# Editing a nanobody against a Chitinophagaceae endonuclease domain

The target is an endonuclease domain-containing protein from Chitinophagaceae, possibly just one domain of it: MEAPKKRHGYYHASASQFVGRLSFAQQHRQGPTKAERALWQKLKGNKICGCAFRRQFIIDRYIVDFVCLDRRLIIEVDGDYHLTLEQMERDKERADDLEALGFRVIRFRNEEVLQRMHQVLQVITKHLLNPHTPQS

The starting nanobody, numbered sequentially like the target, is: QVQLVESGGGLVQAGGSLRLSCVVSGSISSTYVMGWYRQAPGKQRELVAAIFSDGDTFYVDSVKGRFTISKDNAKKTVYLQMNSLKPEDTADYFCNLRDLSRDIESVWGQGTQVTVSS

Predicted starting complex, target first:
Amino acid sequence: MEAPKKRHGYYHASASQFVGRLSFAQQHRQGPTKAERALWQKLKGNKICGCAFRRQFIIDRYIVDFVCLDRRLIIEVDGDYHLTLEQMERDKERADDLEALGFRVIRFRNEEVLQRMHQVLQVITKHLLNPHTPQS
Amino acid sequence: QVQLVESGGGLVQAGGSLRLSCVVSGSISSTYVMGWYRQAPGKQRELVAAIFSDGDTFYVDSVKGRFTISKDNAKKTVYLQMNSLKPEDTADYFCNLRDLSRDIESVWGQGTQVTVSS
């Protein structure tokens, strides 16, 4: 696989790491969900606080739904699945790994995005205005 | 059509206080953010403080402890109480509204000048 000419599409990974990091955790994801498409319409074009969001972006070994690199903010839209203790542990490990790289991770469920978009946008706006990075 | 009208600017000595007001005319949703921005000559417009419809507030570091943003829902008015003013606070101050239930990026007022003399 060819490395990107400019750091489009991934962060903190080589091109070969990118292919290897299309990991099992991301491989069952089909194209953008309805909720992801709806949220993208609100984020694209730097509409929220002038922030440039990327989608389906590689950071470390993960593909994240949305990221603003300048504000170190990652947004995840979670699908419908039962939260087992094992899945909660994997979600925490993912969040911890991304936070160790200086990113904040916030999560929304599909129904929040589809039914309460304005509340989702309010939370996102608060994080963009106050770039608190957790101390660890 | 939403409009914003600022008032309360003026000339004040360093160490003094001013209170800016921003009156919203028209209809706004239950979910919004309003903010005060300022622009000094030759500089870019910068955020000073913001208040969300749920009451949460936000301040840039340079004004924390000196400025207070608040709102009066009945009067549809957002205030910026500016205390311990410094010459560096001299700028045009603009009110901004983003209605998060609408596909409108921002509404701006015309601004009010604040001048802080030493």

Every structure and every effect on binding described here is a computed prediction, not a measurement.

1. What happens when the nanobody's tyrosine 32 goes to phenylalanine, phenylalanine 52 to leucine and leucine 100 to methionine? The mutant ranks worse than the starting design, which stays the reference. In that design, Phe52 in CDR2 lies against the target's Gln122, Thr125, Lys126 and Leu129, while Leu100 in CDR3 rests on Gln122 and Tyr32 in CDR1 only grazes it. The mutant has no reliable pose. Losing the broad ring at 52 is a plausible cause, but the edits can't be separated.

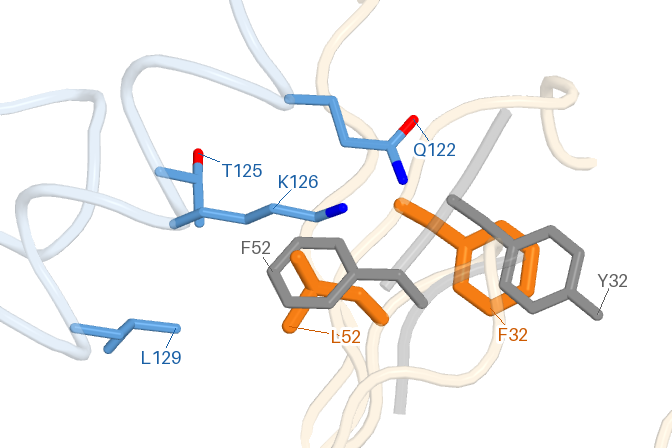
Phenylalanine 52 to leucine and tyrosine 32 to phenylalanine near the target's Gln122, Thr125, Lys126 and Leu129, with old side chains gray, new ones orange and target residues blue. Dashes in these pictures mark polar contacts in a single prediction; only those that persist from model to model count as bonds in the text.

2. How about arginine 98 to alanine and aspartate 103 to glycine, both in CDR3? Predicted binding is weaker. Arg98 hydrogen bonds to the backbone of the target's Lys47, and Asp103 just brushes its Lys42. An alanine side chain can't make that bond and glycine loosens a loop, so either edit could explain why the mutant isn't placed with confidence.

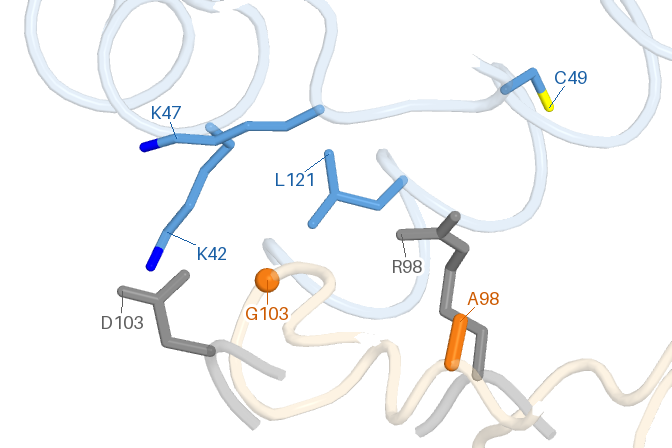
Arginine 98 to alanine and aspartate 103 to glycine, with the target's Lys42, Lys47, Cys49 and Leu121.

3. What does aspartate 54 to histidine do in CDR2? It is predicted to destabilize the complex. Asp54 hydrogen bonds to the target's Gln122 and forms a salt bridge with its Lys126. Histidine is bulkier and has no negative charge to offer the lysine, which may be why no dependable pose emerges.

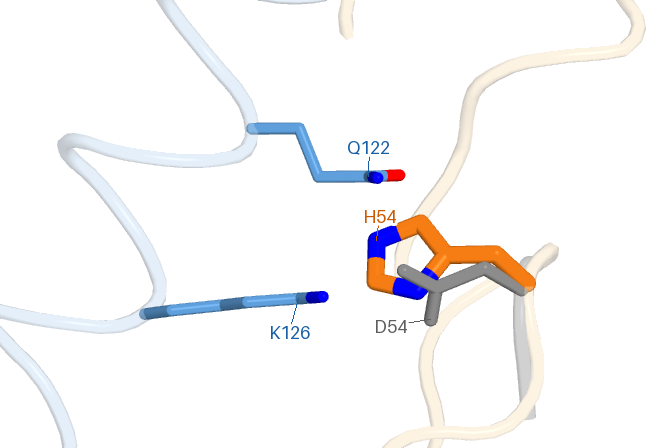
Aspartate 54 to histidine, laid onto the reference pose beside the target's Gln122 and Lys126.

4. What if phenylalanine 58 goes to glycine and leucine 100 to phenylalanine? The modelled interaction gets weaker, and the pose becomes uncertain. Phe58 in CDR2 covers the target's Leu129 and Asn130, where a helix gives way to a loop, and glycine leaves no side chain to do so. The other edit puts a larger, stiffer group where Leu100 meets the target's Gln122. Either could be costly.

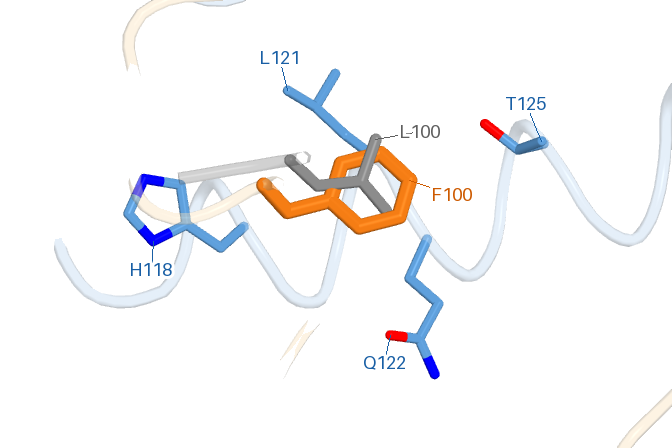
Leucine 100 to phenylalanine, with the target's His118, Leu121, Gln122 and Thr125.

5. And aspartate 54 to serine? This mutant ranks worse, and its position on the target is unresolved. Serine is small and can hydrogen bond, but it can't replace the salt bridge to the target's Lys126 and may fall short of Gln122. Since both a larger and a smaller replacement lose ground, the aspartate's charge probably matters.

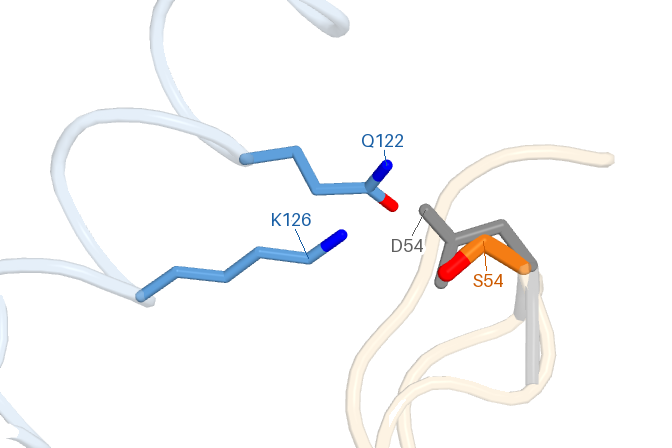
Aspartate 54 to serine, overlaid on the reference pose with the target's Gln122 and Lys126.

6. What comes of arginine 98 to glutamine with arginine 102 to serine? Predicted binding is far stronger, and this mutant becomes the reference. Gln98 keeps the hydrogen bond to the backbone of the target's Lys47 and adds one to the backbone of Cys49. An amide can both donate and accept, which suits an exposed loop backbone. Arg102 had no stable contact, while Ser102 lightly touches the target's Lys42. Shedding positive charge near these lysines may also help, so neither edit gets sole credit.

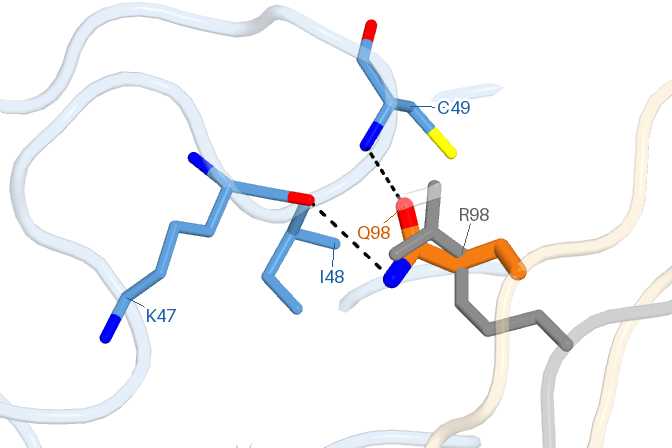
Arginine 98 to glutamine beside the target's Lys47, Ile48 and Cys49.

7. How do phenylalanine 52 to glycine, aspartate 54 to glutamate and leucine 100 to isoleucine fare together? The mutant ranks far worse, with no trustworthy pose. Glycine removes the ring that lies along the target's helix. Glutamate keeps the charge for the target's Lys126 but holds it farther out, and isoleucine changes the shape of a side chain that now fits against Leu121 and Gln122. The loss can't be pinned on any one of them.

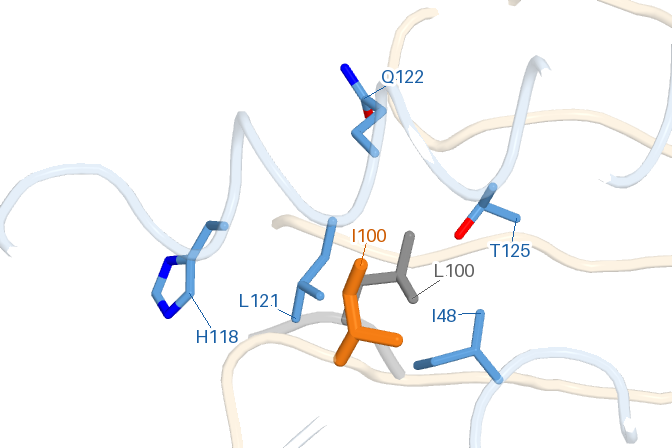
Leucine 100 to isoleucine, laid onto the reference pose with the target's Ile48, His118, Leu121, Gln122 and Thr125.

8. What about leucine 100 to proline on its own? The modelled interaction gets much weaker. Leu100 reaches the target's Leu121 and Gln122, whereas the mutant finds no convincing placement. Proline is shorter and restricts the backbone, so it probably both gives up that packing and reshapes CDR3.

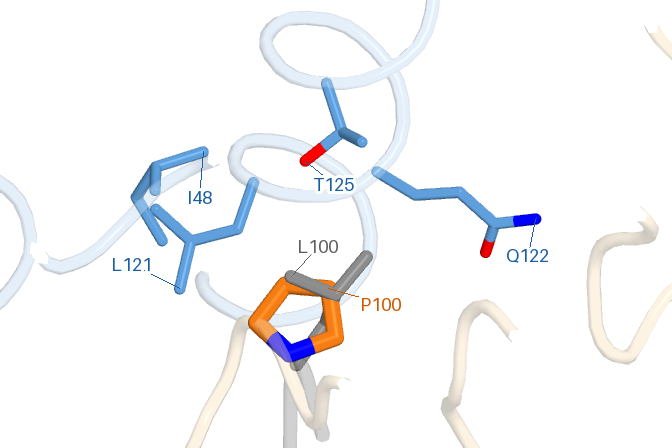
Leucine 100 to proline, with the target's Ile48, Leu121, Gln122 and Thr125.

9. Where does leucine 100 to tyrosine lead? It is predicted to destabilize the complex greatly. Locally the tyrosine looks productive: it keeps leucine's contacts with the target's Leu121 and Gln122, packs against His118, and hydrogen bonds to Thr125 and, through backbone, to His118. But the nanobody's Gln98 loses its bonds to the backbone of Lys47 and Cys49. Fitting the ring seems to shift CDR3, at a cost the new contacts don't repay.

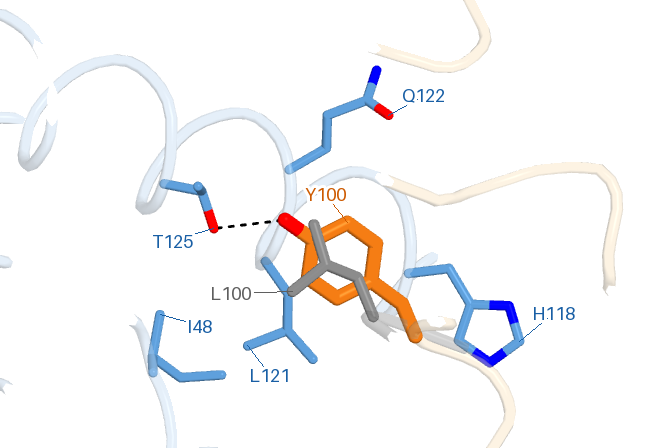
Leucine 100 to tyrosine among the target's Ile48, His118, Leu121, Gln122 and Thr125.

10. What is the effect of aspartate 103 to asparagine? The mutant ranks better and takes over as the reference, with Gln98 and Ser102 carried along. Asp103 only skimmed the target's Lys42, and Asn103 has no consistent contact at all. The gains appear elsewhere, as the nanobody's Gln98 and Leu100 both settle against the target's Ile48, and Leu100 also reaches Thr125. The neutral amide may let CDR3 sit more snugly, though the contacts don't show how.

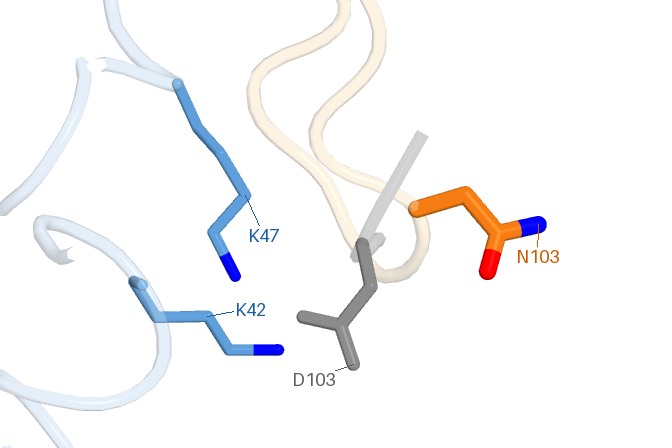
Aspartate 103 to asparagine near the target's Lys42 and Lys47.

11. What happens with alanine 50 to tyrosine, phenylalanine 52 to methionine and aspartate 54 to tyrosine, all in CDR2? Predicted binding is far weaker, and the pose can't be relied on. Ala50 sits just within reach of the target's Leu129, where a tyrosine may not fit. Methionine swaps the flat ring on the helix for a flexible chain, and Tyr54 can't form the salt bridge to the target's Lys126. Any or all of these could contribute.

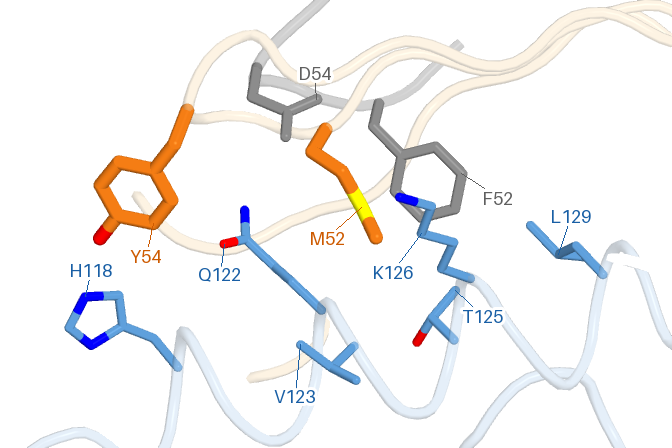
Phenylalanine 52 to methionine and aspartate 54 to tyrosine, with the target's His118, Gln122, Val123, Thr125, Lys126 and Leu129.

12. How does phenylalanine 52 to tyrosine compare? The modelled interaction gets weaker. Tyr52 still lies on the target's Thr125 and Lys126 but lets go of Gln122 and Leu129. Nearby, the nanobody's Val33 picks up Thr125 while Leu100 loses it. The added hydroxyl makes no hydrogen bond to the target and seems to nudge the ring off part of the helix.

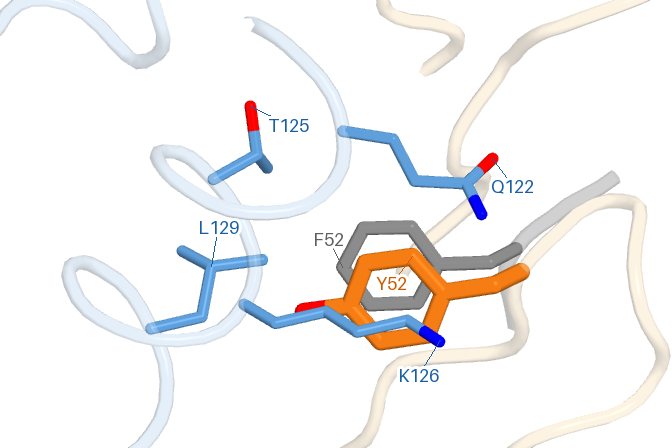
Phenylalanine 52 to tyrosine against the target's Gln122, Thr125, Lys126 and Leu129.

13. What does leucine 100 to phenylalanine do, this time alone? It ranks worse. Phe100 keeps the target's Leu121, Gln122 and Thr125 but trades Ile48 for His118, and the nanobody's Gln98 loses Ile48 too. As with tyrosine, an aromatic ring here appears to draw CDR3 toward the target's helix and away from its loop, while leucine can touch both.

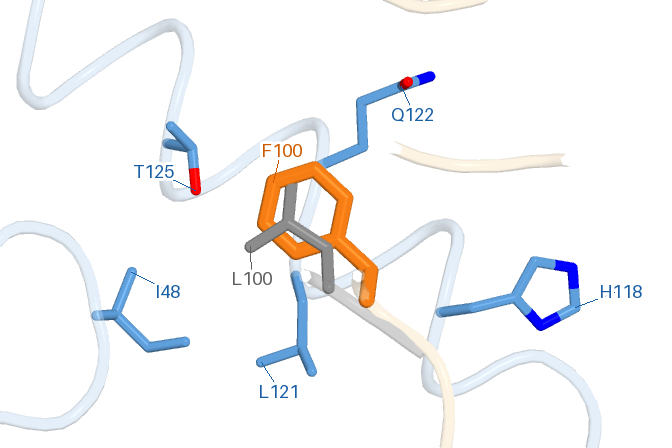
Leucine 100 to phenylalanine, shown with the target's Ile48, His118, Leu121, Gln122 and Thr125.

14. What if threonine 31 goes to tyrosine and phenylalanine 58 to isoleucine? Predicted binding is about the same, so the reference stays. In CDR1, Tyr31 keeps threonine's contact with the target's His118 but drops Gln122. Ile58 holds on to the target's Leu129 and Asn130 and adds Lys126, while the nanobody's Leu100 slips off Thr125. The edits may each be neutral or may cancel, but a ring at 58 doesn't seem essential.

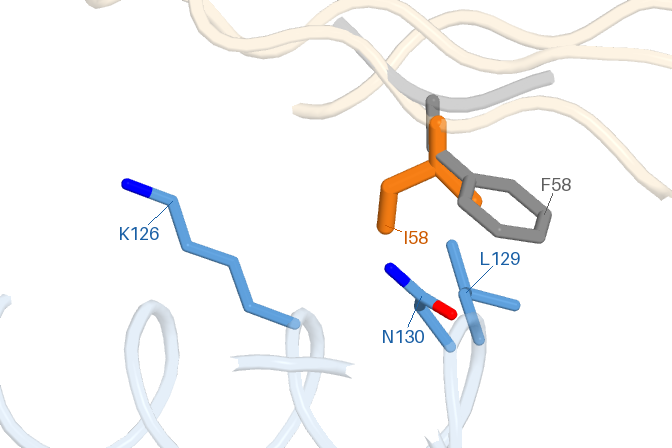
Phenylalanine 58 to isoleucine beside the target's Lys126, Leu129 and Asn130.

15. How about threonine 31 to serine with aspartate 54 to tryptophan? The pair is predicted to destabilize the complex severely, and no clear pose remains. Serine removes a methyl group from a residue that packs against the target's His118 and Gln122. Tryptophan puts a large neutral ring where aspartate paired with Lys126. The earlier single edits at 54 make it the likelier cause, though this mutant doesn't isolate it.

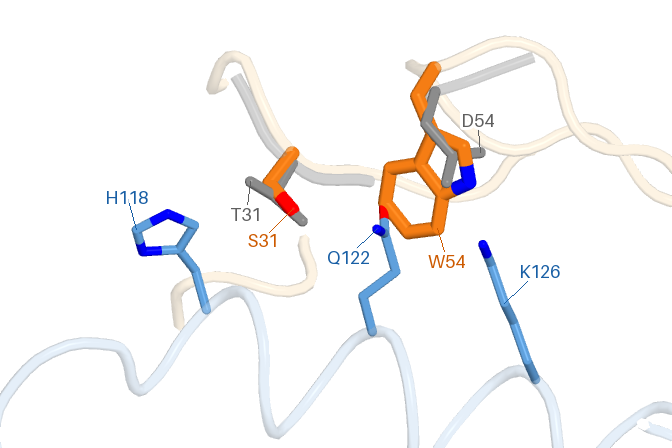
Aspartate 54 to tryptophan and threonine 31 to serine, overlaid on the reference pose with the target's His118, Gln122 and Lys126.

16. What comes of phenylalanine 52 to tryptophan, phenylalanine 58 to isoleucine and serine 101 to glycine? The modelled interaction gets stronger, making this mutant the reference. Trp52 keeps phenylalanine's coverage of the target's Gln122, Thr125, Lys126 and Leu129 and adds a hydrogen bond to Thr125, presumably through its ring NH. Ile58 stays on Leu129 and exchanges Asn130 for Pro131. In CDR3, Gly101 gives up serine's faint contacts with the target's Lys42, His118 and Leu121. The nanobody's Val33 gains Thr125, and Leu100 loses Ile48. Tryptophan is a tempting explanation, but it is never tested alone.

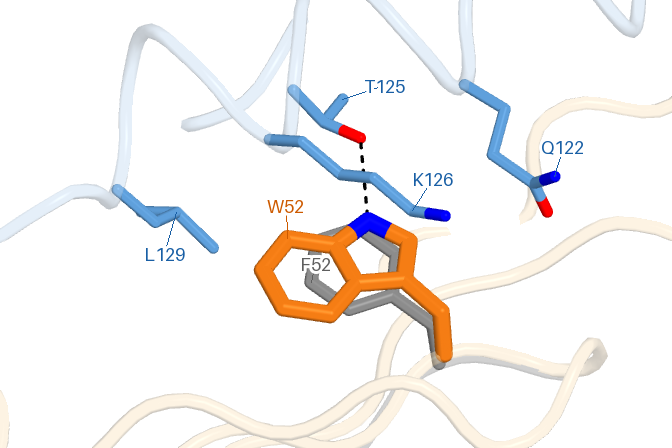
Phenylalanine 52 to tryptophan against the target's Gln122, Thr125, Lys126 and Leu129.

This last mutant is the best overall. It carries Trp52, Ile58, Gln98, Gly101, Ser102 and Asn103, ranks far better than the start, and has a confidently predicted interface. Its sequence is: QVQLVESGGGLVQAGGSLRLSCVVSGSISSTYVMGWYRQAPGKQRELVAAIWSDGDTIYVDSVKGRFTISKDNAKKTVYLQMNSLKPEDTADYFCNLQDLGSNIESVWGQGTQVTVSS

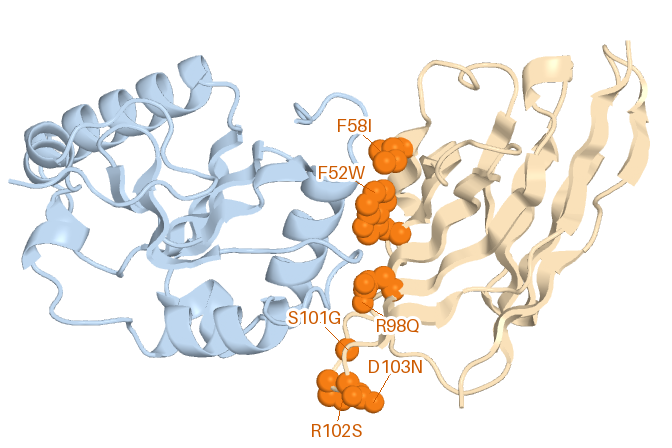
The whole final complex, with the target pale blue, the nanobody pale orange and the side chains that differ from the start as orange spheres.

So what does this target want? The predictions favor a binder that holds both the target's helix from His118 to Leu129 and its loop from Lys47 to Cys49.

On the helix, they favor a broad aromatic at nanobody position 52, tryptophan in the best design, and aspartate at 54 to pair with the target's Gln122 and Lys126. The nanobody's Ser53 and Asp56 support those polar contacts, and its Thr31 and Val33 add packing. At the helix's end, a hydrophobic side chain at 58 joins framework Leu47 on the target's Leu129, while framework Asp61 hydrogen bonds to the target's His132.

On the loop, they favor glutamine at 98 to bond with the target's backbone, the nanobody's Ile104 packed alongside, and neutral residues at 102 and 103. Leucine at 100 fits against the helix without pulling Gln98 away.

The predictions argue against replacing Asp54, against tyrosine at 52, and against aromatics or proline at 100. Smaller side chains at 52 also fare poorly, though only in combination with other edits. Above all, avoid gaining contacts on the helix at the expense of the hydrogen bonds to the loop.